The target is a DUF4783 domain-containing protein.

Target sequence: MKQILTLLVVFFAYTAYSQNTEALISGLKNGSAAAVAKHFEANIELTLGKNSSAYSKQQAEAVLRNYFTKNSVKGFELKHQGTSPEGSKYLVGTLQTANGNFNTYAYGKAANGMFLVRELRIEE

Starting nanobody, numbered sequentially along the chain: QVQLQESGGGLVQAGGSLRLSCAASGNINRLFITGWYRQAPGKERELVASIIGRHYPIYADSVKGRFTISRDNAKNTVYLQMNSLKPEDTAVYYCAAPTSWIDGKPLVSVSAMKYWGQGTQVTVSS

The predicted pose of the binder on its target:
Amino acid sequence: MKQILTLLVVFFAYTAYSQNTEALISGLKNGSAAAVAKHFEANIELTLGKNSSAYSKQQAEAVLRNYFTKNSVKGFELKHQGTSPEGSKYLVGTLQTANGNFNTYAYGKAANGMFLVRELRIEE
Amino acid sequence: QVQLQESGGGLVQAGGSLRLSCAASGNINRLFITGWYRQAPGKERELVASIIGRHYPIYADSVKGRFTISRDNAKNTVYLQMNSLKPEDTAVYYCAAPTSWIDGKPLVSVSAMKYWGQGTQVTVSS
């Protein structure tokens, strides 16, 4: 009984964690600054092309929205991801835009059932 | 054109520590992934540790908990701190980076690496 319940809890946690990652990926695919910014920590390091700075979550959303306005998103292809036992996670993929395909990296941690992004990098 | 230069190898007793450095020069704006690989006599080159971006390390199981990879972006240098060294860690250690940081299969595999340093010998005596 206890081992069956333990296995079910681990399975559900793993599934929920994977689904939170897919929400971030969907936000990137759709060029939705609001959907992506839901994953931001209160302070986030944001690198967009050659511009890199730390922003509040609200500032980062606005900066990202402007970036997506200037680089109309066609899609996003996930290439790699990894998760540590301590909950650190990264995503690496290609953001496909009207101005070219840009290497994209997100790094963060699992917290409160959500992948919280500490660093987002889009390099032209 | 990226050039990678290793330093910090040497002879050390089992249980000891060494710190390897990999200095990068040339078109370093393309160095998002940098890693340490090693080759013992008669064996294939293998991943030791790699760092993705500024924060995310990947370690071979054999070195987890003993080795730490880090990056100093101001100096364009990647470090490998090696603690609790064992005779099995004896090898030539190479610094390496890919031409594109997202095309590896796996991402940090030996075959994904295109730029290599000359190597630095680490010898751990019993």
């Amino acid at each position: 009984m206890k081992q069956i319940l333990t296995l079910l809890v681990v399975f559900f946690a793993y599934t929920a964690y994977s689904q939170n990652t897919e929400a971030l990926i969907s936000g990137l695919k759709n060029g939705s600054a609001a959907a992506v910014a839901k994953h931001f920590e209160a302070n986030i390091e944001l690198t967009l092309g050659k511009n890199s700075s730390a922003y509040s979550k609200q500032q980062a959303e606005a900066v990202l929205r402007n970036y997506f306005t200037k680089n109309s998103v066609k899609g996003f292809e996930l290439k790699h991801q990894g998760t540590s036992p301590e909950g650190s996670k990264y995503l690496v993929g290609t953001l496909q835009t009207a101005n070219g395909n840009f290497n994209t990296y997100a790094y963060g941690k699992a917290a409160n059932g959500m992948f919280l992004v500490r660093e987002l990098r889009i390099e032209e | 054109q990226v050039q990678l230069q290793e330093s910090g190898g040497g002879l050390v007793q089992a249980g000891g520590s060494l710190r390897l450095s990999c200095a990068a020069s040339g078109n370093i704006n393309r160095l998002f992934i940098t890693g340490w690989y090693r080759q013992a006599p008669g064996k294939e080159r293998e991943l030791v540790a790699s760092i993705i971006g500024r924060h995310y390390p990947i370690y071979a199981d054999s070195v987890k908990g003993r080795f730490t990879i880090s990056r100093d972006n101001a100096k364009n240098t990647v470090y490998l701190q090696m603690n609790s060294l064992k005779p099995e860690d004896t090898a030539v250690y190479y610094c390496a980076a890919p031409t594109s940081w997202i095309d590896g299969k796996p991402l940090v595999s030996v075959s994904a690496m295109k730029y290599w340093g000359q190597g630095t010998q680490v010898t751990v005596s019993s």

All structures and binding outcomes described here are computed predictions, not measurements.

## Mutant 1: position 107

If L107→R were made, binding to the target would probably be severely compromised. In the starting design, this CDR3 leucine rests against target H80 and Y90; with arginine, the nanobody cannot be placed reliably. A long, charged side chain is presumably a poor substitute for a hydrophobic one against these rings. The starting design remains the incumbent.

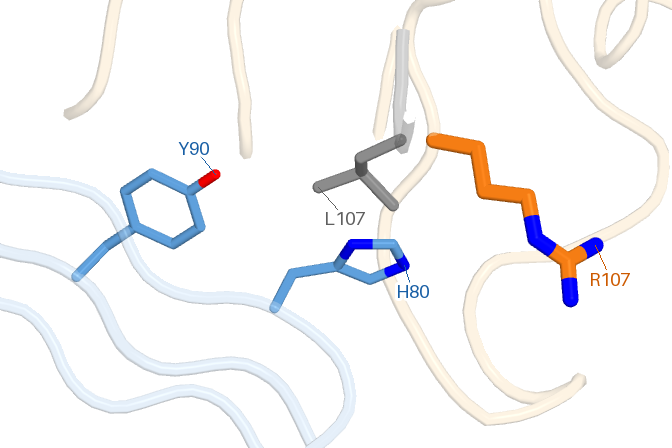
L107→R laid onto the earlier pose, with the old side chain gray, the new one orange, and target H80 and Y90 blue. Each close-up shows one of several predicted models, with close polar atoms joined by dashes; the text counts only contacts that most of the models share.

## Mutant 2: position 98

Carrying P98→T, the binder is predicted to bind better than the incumbent, and replaces it. Neither side chain at this CDR3 position touches the target steadily, so any effect is probably indirect, perhaps through release of proline's backbone constraint. Binder R30 and R54 gain backbone-mediated hydrogen bonds with target E124 and E119, respectively, and binder W101 reaches target G93. Meanwhile, binder F32 leaves target R121, and binder I102 leaves target V92 and N103.

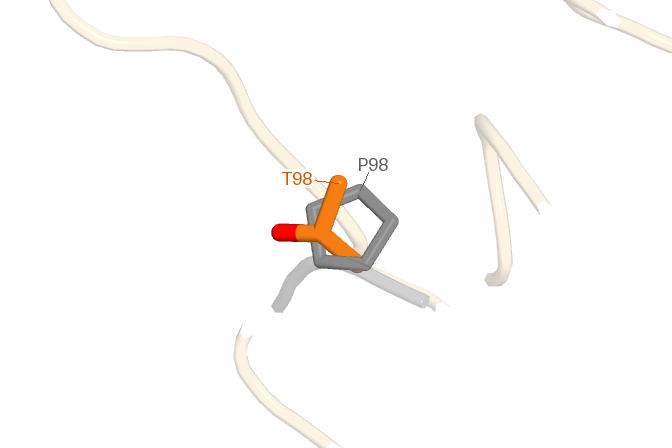
P98→T, with the old binder laid onto the new pose and no target residue close enough to draw.

## Mutant 3: positions 31, 53 and 106

Together, L31→F, G53→R and P106→S appear to improve predicted binding. In CDR2, glycine only grazes target Y105, whereas arginine lies against target Y105 and R121 and forms a salt bridge with E119, despite the like charge of R121. Binder H55 gains a hydrogen bond to target E119, while backbone-mediated bonds made by binder R30, I52 and R54 lapse.

Neither F31 in CDR1 nor S106 in CDR3 has a steady partner. The arginine is thus the likeliest contributor, although this mutant does not isolate it. All three mutations are carried forward.

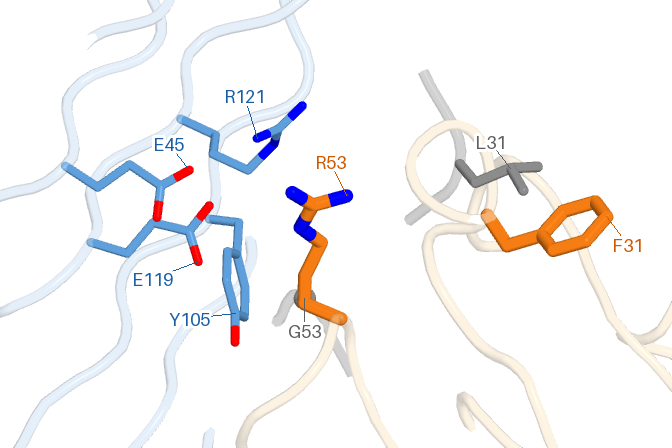
G53→R and L31→F, with target E45, Y105, E119 and R121.

## Mutant 4: positions 53, 56 and 103

With R53→Y, Y56→P and D103→N, predicted binding is far weaker than in the incumbent, and no dependable pose emerges. The mutations remove the charges that pair binder R53 with target E119 and binder D103 with target K79. They also remove the ring of Y56, which covers target G82, S84, S88, Y90 and Y107. These losses cannot be weighed separately here.

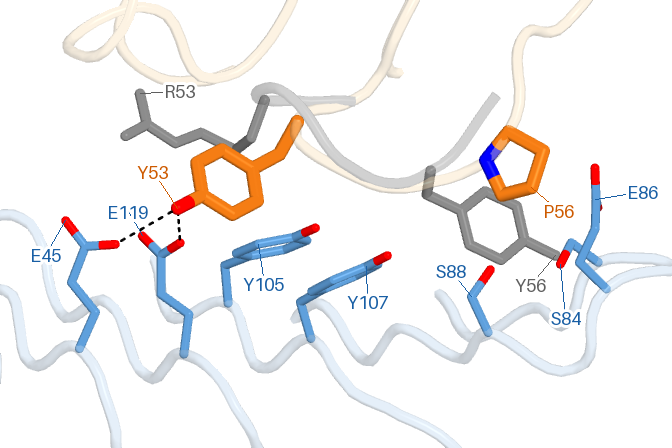
Y56→P and R53→Y, with target E45, S84, S88, Y105, Y107 and E119.

## Mutant 5: position 101

If W101→V were made, binding would probably be compromised. The CDR3 tryptophan spans target K79, V92, G93 and N103, while valine merely brushes K79, H80 and V92. The salt bridge from binder R53 to target E119 also disappears. Valine is hydrophobic, but it seems too small to cover the surface that the flat indole occupies.

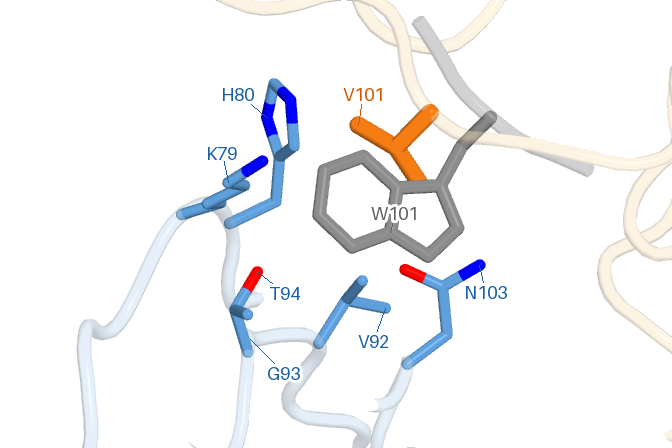
W101→V, with target K79, H80, V92, G93, T94 and N103.

## Mutant 6: position 107

Carrying L107→A, the binder is expected to be greatly impaired relative to the incumbent. Leucine's contact with target H80 and Y90 gives way to an uncertain placement of the whole nanobody. Alanine adds neither charge nor bulk, so this result and the arginine result together suggest a need for a nonpolar side chain with enough reach.

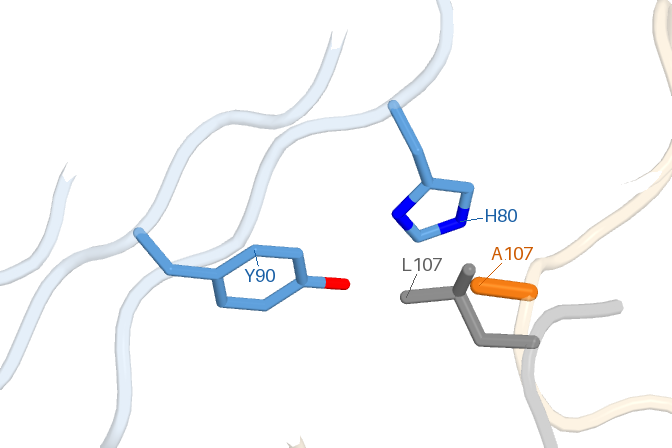
L107→A, with target H80 and Y90.

## Mutant 7: position 53

R53→Y alone appears to impair modelled binding. Tyrosine still lies against target Y105 and R121, but cannot form the salt bridge with E119. Packing also loosens between binder F32, Y56 and D103 and target Y105, S84 and K79, respectively. Filling the space apparently does only part of arginine's job.

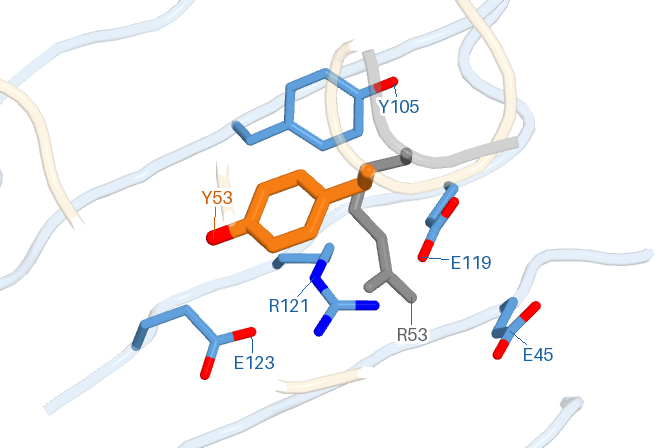
R53→Y, with target E45, Y105, E119, R121 and E123.

## Mutant 8: position 55

In the H55→V mutant, computed binding is much weaker than in the incumbent. This CDR2 histidine sits against target Y107 and E119 and hydrogen-bonds to the latter. With valine, no trustworthy complex is obtained. A branched aliphatic group offers neither a flat ring nor a polar nitrogen, and either loss could matter.

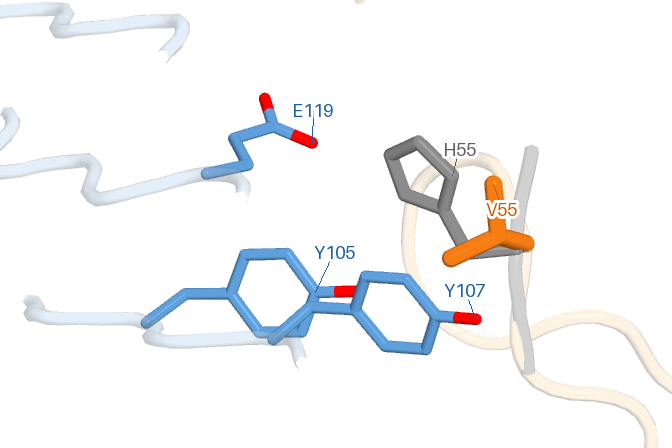
H55→V laid onto the earlier pose, with target Y105, Y107 and E119.

## Mutant 9: position 56

If Y56→F were made, binding would probably suffer. Phenylalanine retains broad contact with the target, including G82, S88, Y90 and Y107, but lacks the hydroxyl that bonds to the backbone of target T83 and S84. Binder R54 also takes over the salt bridge to target E119 from R53, approaching the like charge of target R121. Since the side chains differ only by the hydroxyl, its hydrogen bonds probably help anchor CDR2.

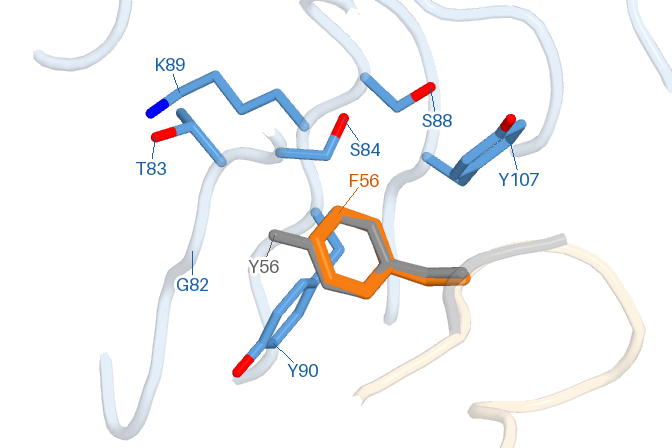
Y56→F, with target G82, T83, S84, S88, K89, Y90 and Y107.

## Mutant 10: positions 55, 56 and 107

Carrying H55→Q, Y56→S and L107→T, the binder is predicted to fall far below the incumbent, and its position on the target is unresolved. Polar, nonaromatic side chains replace the histidine on target Y107 and E119, the tyrosine beside target S84 and Y90, and the leucine on target H80 and Y90. Lost packing is a plausible cause, though no single mutation can be blamed.

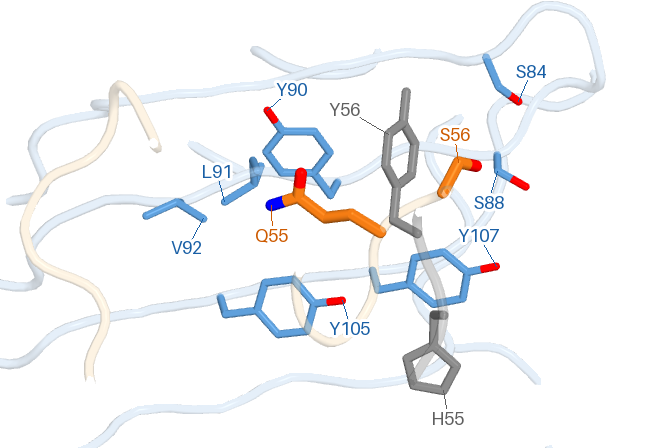
Y56→S and H55→Q laid onto the earlier pose, with target S84, S88, Y90, Y105 and Y107.

## Mutant 11: position 53

R53→S appears to weaken predicted binding. Serine keeps contact with target Y105 and hydrogen-bonds to target E119 and R121. In addition, the backbone of binder N29 bonds to target R121, and binder L107 reaches target V92. These gains seemingly fail to make up for arginine's salt bridge and long packing surface.

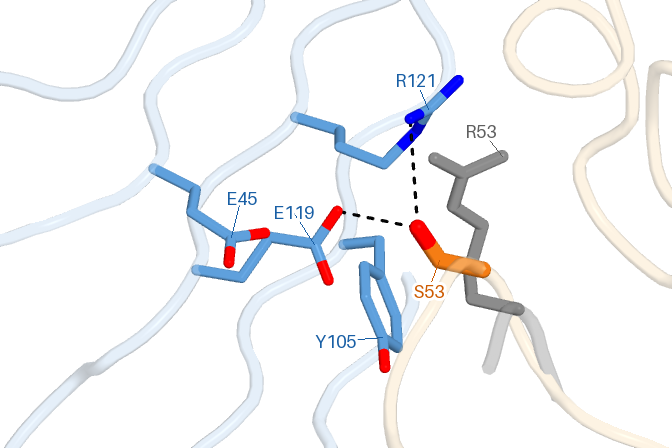
R53→S, with target E45, Y105, E119 and R121.

## Mutant 12: position 100

In the S100→T mutant, predicted binding is stronger than in the incumbent. Serine at this CDR3 position scarcely reaches target N103, whereas threonine hydrogen-bonds to it. The backbones of binder W101 and G104 gain hydrogen bonds to target N103 and H80, respectively, and binder R53 adds a salt bridge with target E45. Threonine's extra methyl group may orient the hydroxyl and steady the loop against the target's strands. This mutant becomes the incumbent.

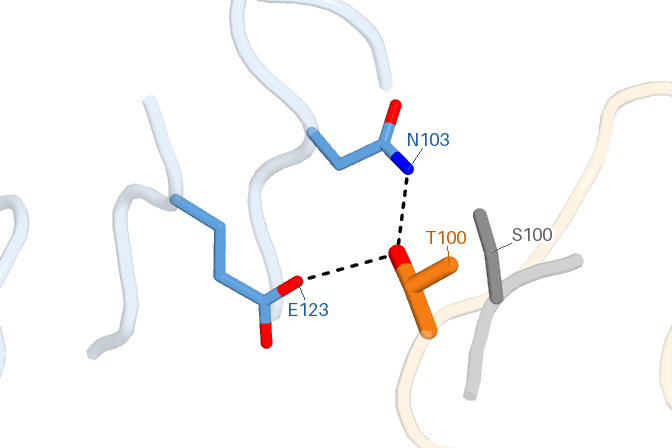
S100→T, with target N103 and E123.

## Mutant 13: position 52

If I52→T were made, binding would probably be badly compromised. The CDR2 isoleucine nestles against target Y90 and Y105, and the threonine mutant has no convincing docked arrangement. Threonine keeps the branched shape but is shorter and polar, which likely suits these aromatic surfaces poorly.

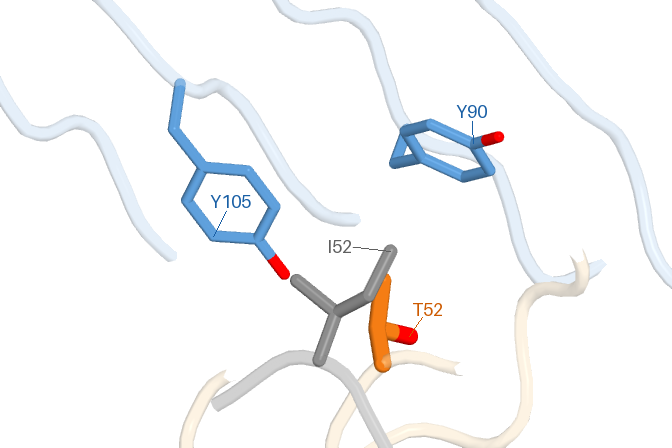
I52→T, with target Y90 and Y105.

## Mutant 14: positions 32, 103 and 104

Carrying F32→L, D103→L and G104→A, the binder is greatly impaired in computed binding relative to the incumbent. In CDR1, residue 32 exchanges target V92 and Y105 for N103. In CDR3, residue 103 loses its salt bridge with target K79, and residue 104 loses its backbone hydrogen bond to target H80.

Binder R53 also gives up its salt bridges, and Y56 its bond to target T83. New contacts from binder R54 and W101 apparently do not compensate, and the share of each mutation remains unknown.

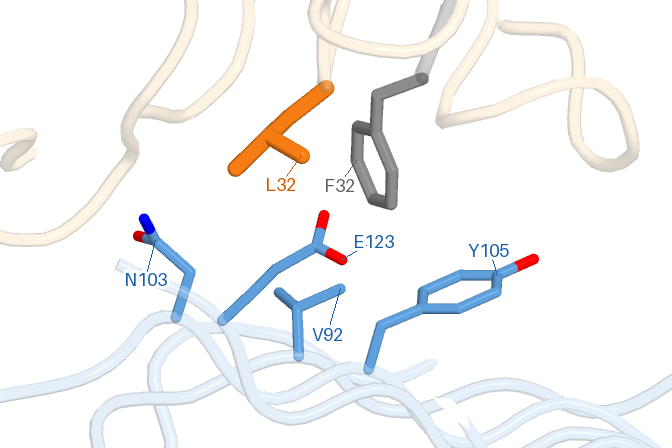
F32→L, with target V92, N103, Y105 and E123.

## Mutant 15: position 56

Y56→H appears to impair modelled binding severely. Of tyrosine's broad footprint, histidine keeps only target Y90, and the bonds to the backbone of target T83 and S84 vanish. So do the links from binder R53, W101 and G104 that arrived with T100. The penalty exceeds that seen earlier for phenylalanine, suggesting that the larger, less polar ring matters as well as the hydroxyl.

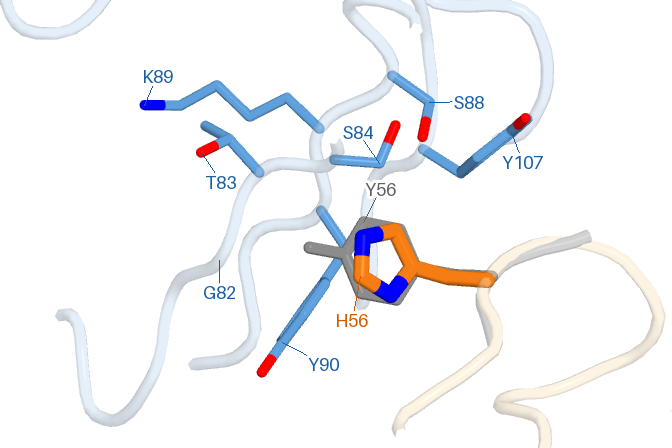
Y56→H, with target G82, T83, S84, S88, K89, Y90 and Y107.

## Mutant 16: position 29

In the N29→S mutant, predicted binding is about as strong as in the incumbent. Neither asparagine nor serine at this CDR1 position makes lasting contact with the target, which is consistent with a neutral exchange of small polar groups. The incumbent keeps N29.

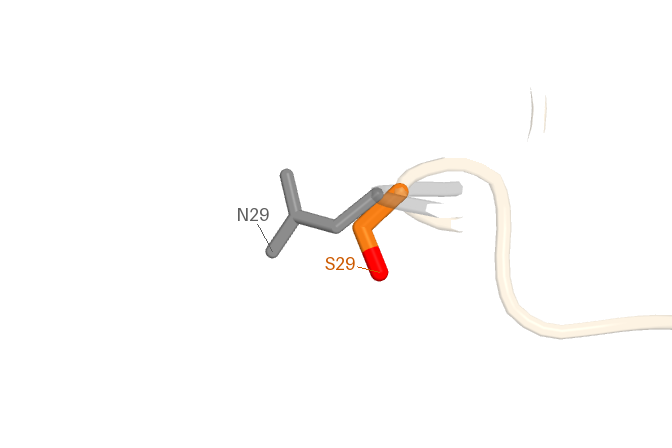
N29→S, with no target residue close enough to draw.

## Mutant 17: position 53

If R53→L were made, binding would probably be much weakened. In the incumbent, arginine pairs with target E45 and E119 while lying against target Y105 and R121; with leucine, the binding mode becomes uncertain. Leucine offers the glutamates neither charge nor hydrogen bonds. Together with the tyrosine and serine results, this points to a preference for a long, positive side chain.

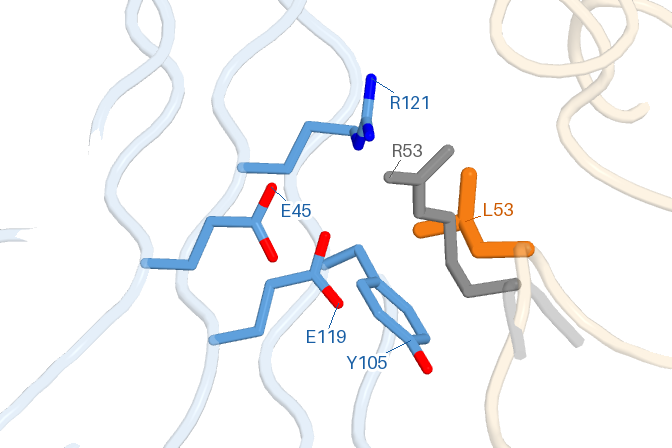
R53→L, with target E45, Y105, E119 and R121.

## Mutant 18: position 52

Carrying I52→V, the binder is expected to bind far less well than the incumbent. Valine, only one carbon smaller, retains target Y105 but no longer reaches Y90. Binder R53 loses its salt bridge to target E45, W101 its backbone bond to target N103, and L107 its contact with target V92. Because nonpolar valine and polar threonine both fare badly, reach seems important here.

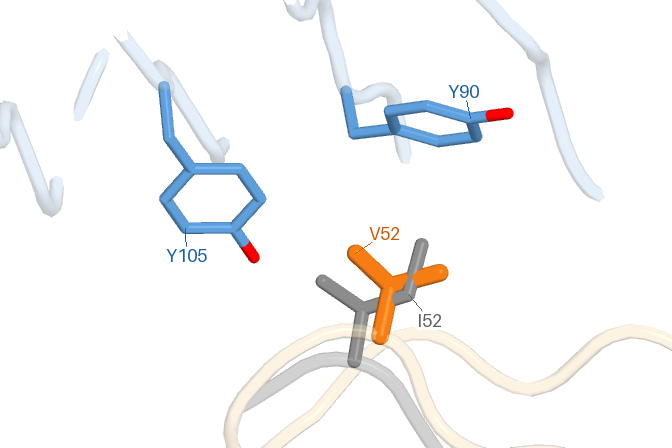
I52→V, with target Y90 and Y105.

## What the target wants

The best design is mutant 12, which is predicted to bind far better than the starting nanobody. It carries L31→F, G53→R, P98→T, S100→T and P106→S.

Final sequence: QVQLQESGGGLVQAGGSLRLSCAASGNINRFFITGWYRQAPGKERELVASIIRRHYPIYADSVKGRFTISRDNAKNTVYLQMNSLKPEDTAVYYCAATTTWIDGKSLVSVSAMKYWGQGTQVTVSS

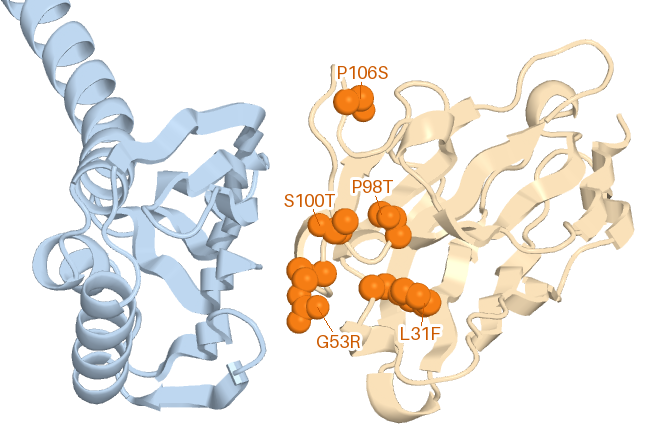
The final complex, with the target pale blue, the binder pale orange and the side chains that differ from the start as orange spheres.

The predictions favor a binder that covers the aromatic face of the target's strands with closely fitted side chains. Isoleucine at binder position 52 spans target Y90 and Y105, leucine at 107 meets target H80, Y90 and V92, and tryptophan at 101 covers the patch around target G93. Histidine at 55 lies against target Y107. Tyrosine at 56 supplies both a broad ring and a hydroxyl for the backbone of target T83 and S84.

Around this core, they favor complementary polar groups: arginine at 53 for target E45 and E119, and threonine at 100 for target N103. Threonine is also preferred to proline at 98, without steady contact of its own. Binder F32, D103 and G104 belong to the interface but are tested only in combination, and binder R54, which pairs with target E45, is never varied.

The changes to avoid, by these predictions, are smaller side chains at 52, 101 or 107, arginine at 107, loss of the ring at 55, replacement of tyrosine at 56, and a neutral residue at 53. Even conservative substitutions at 52 and 56 reduce predicted binding.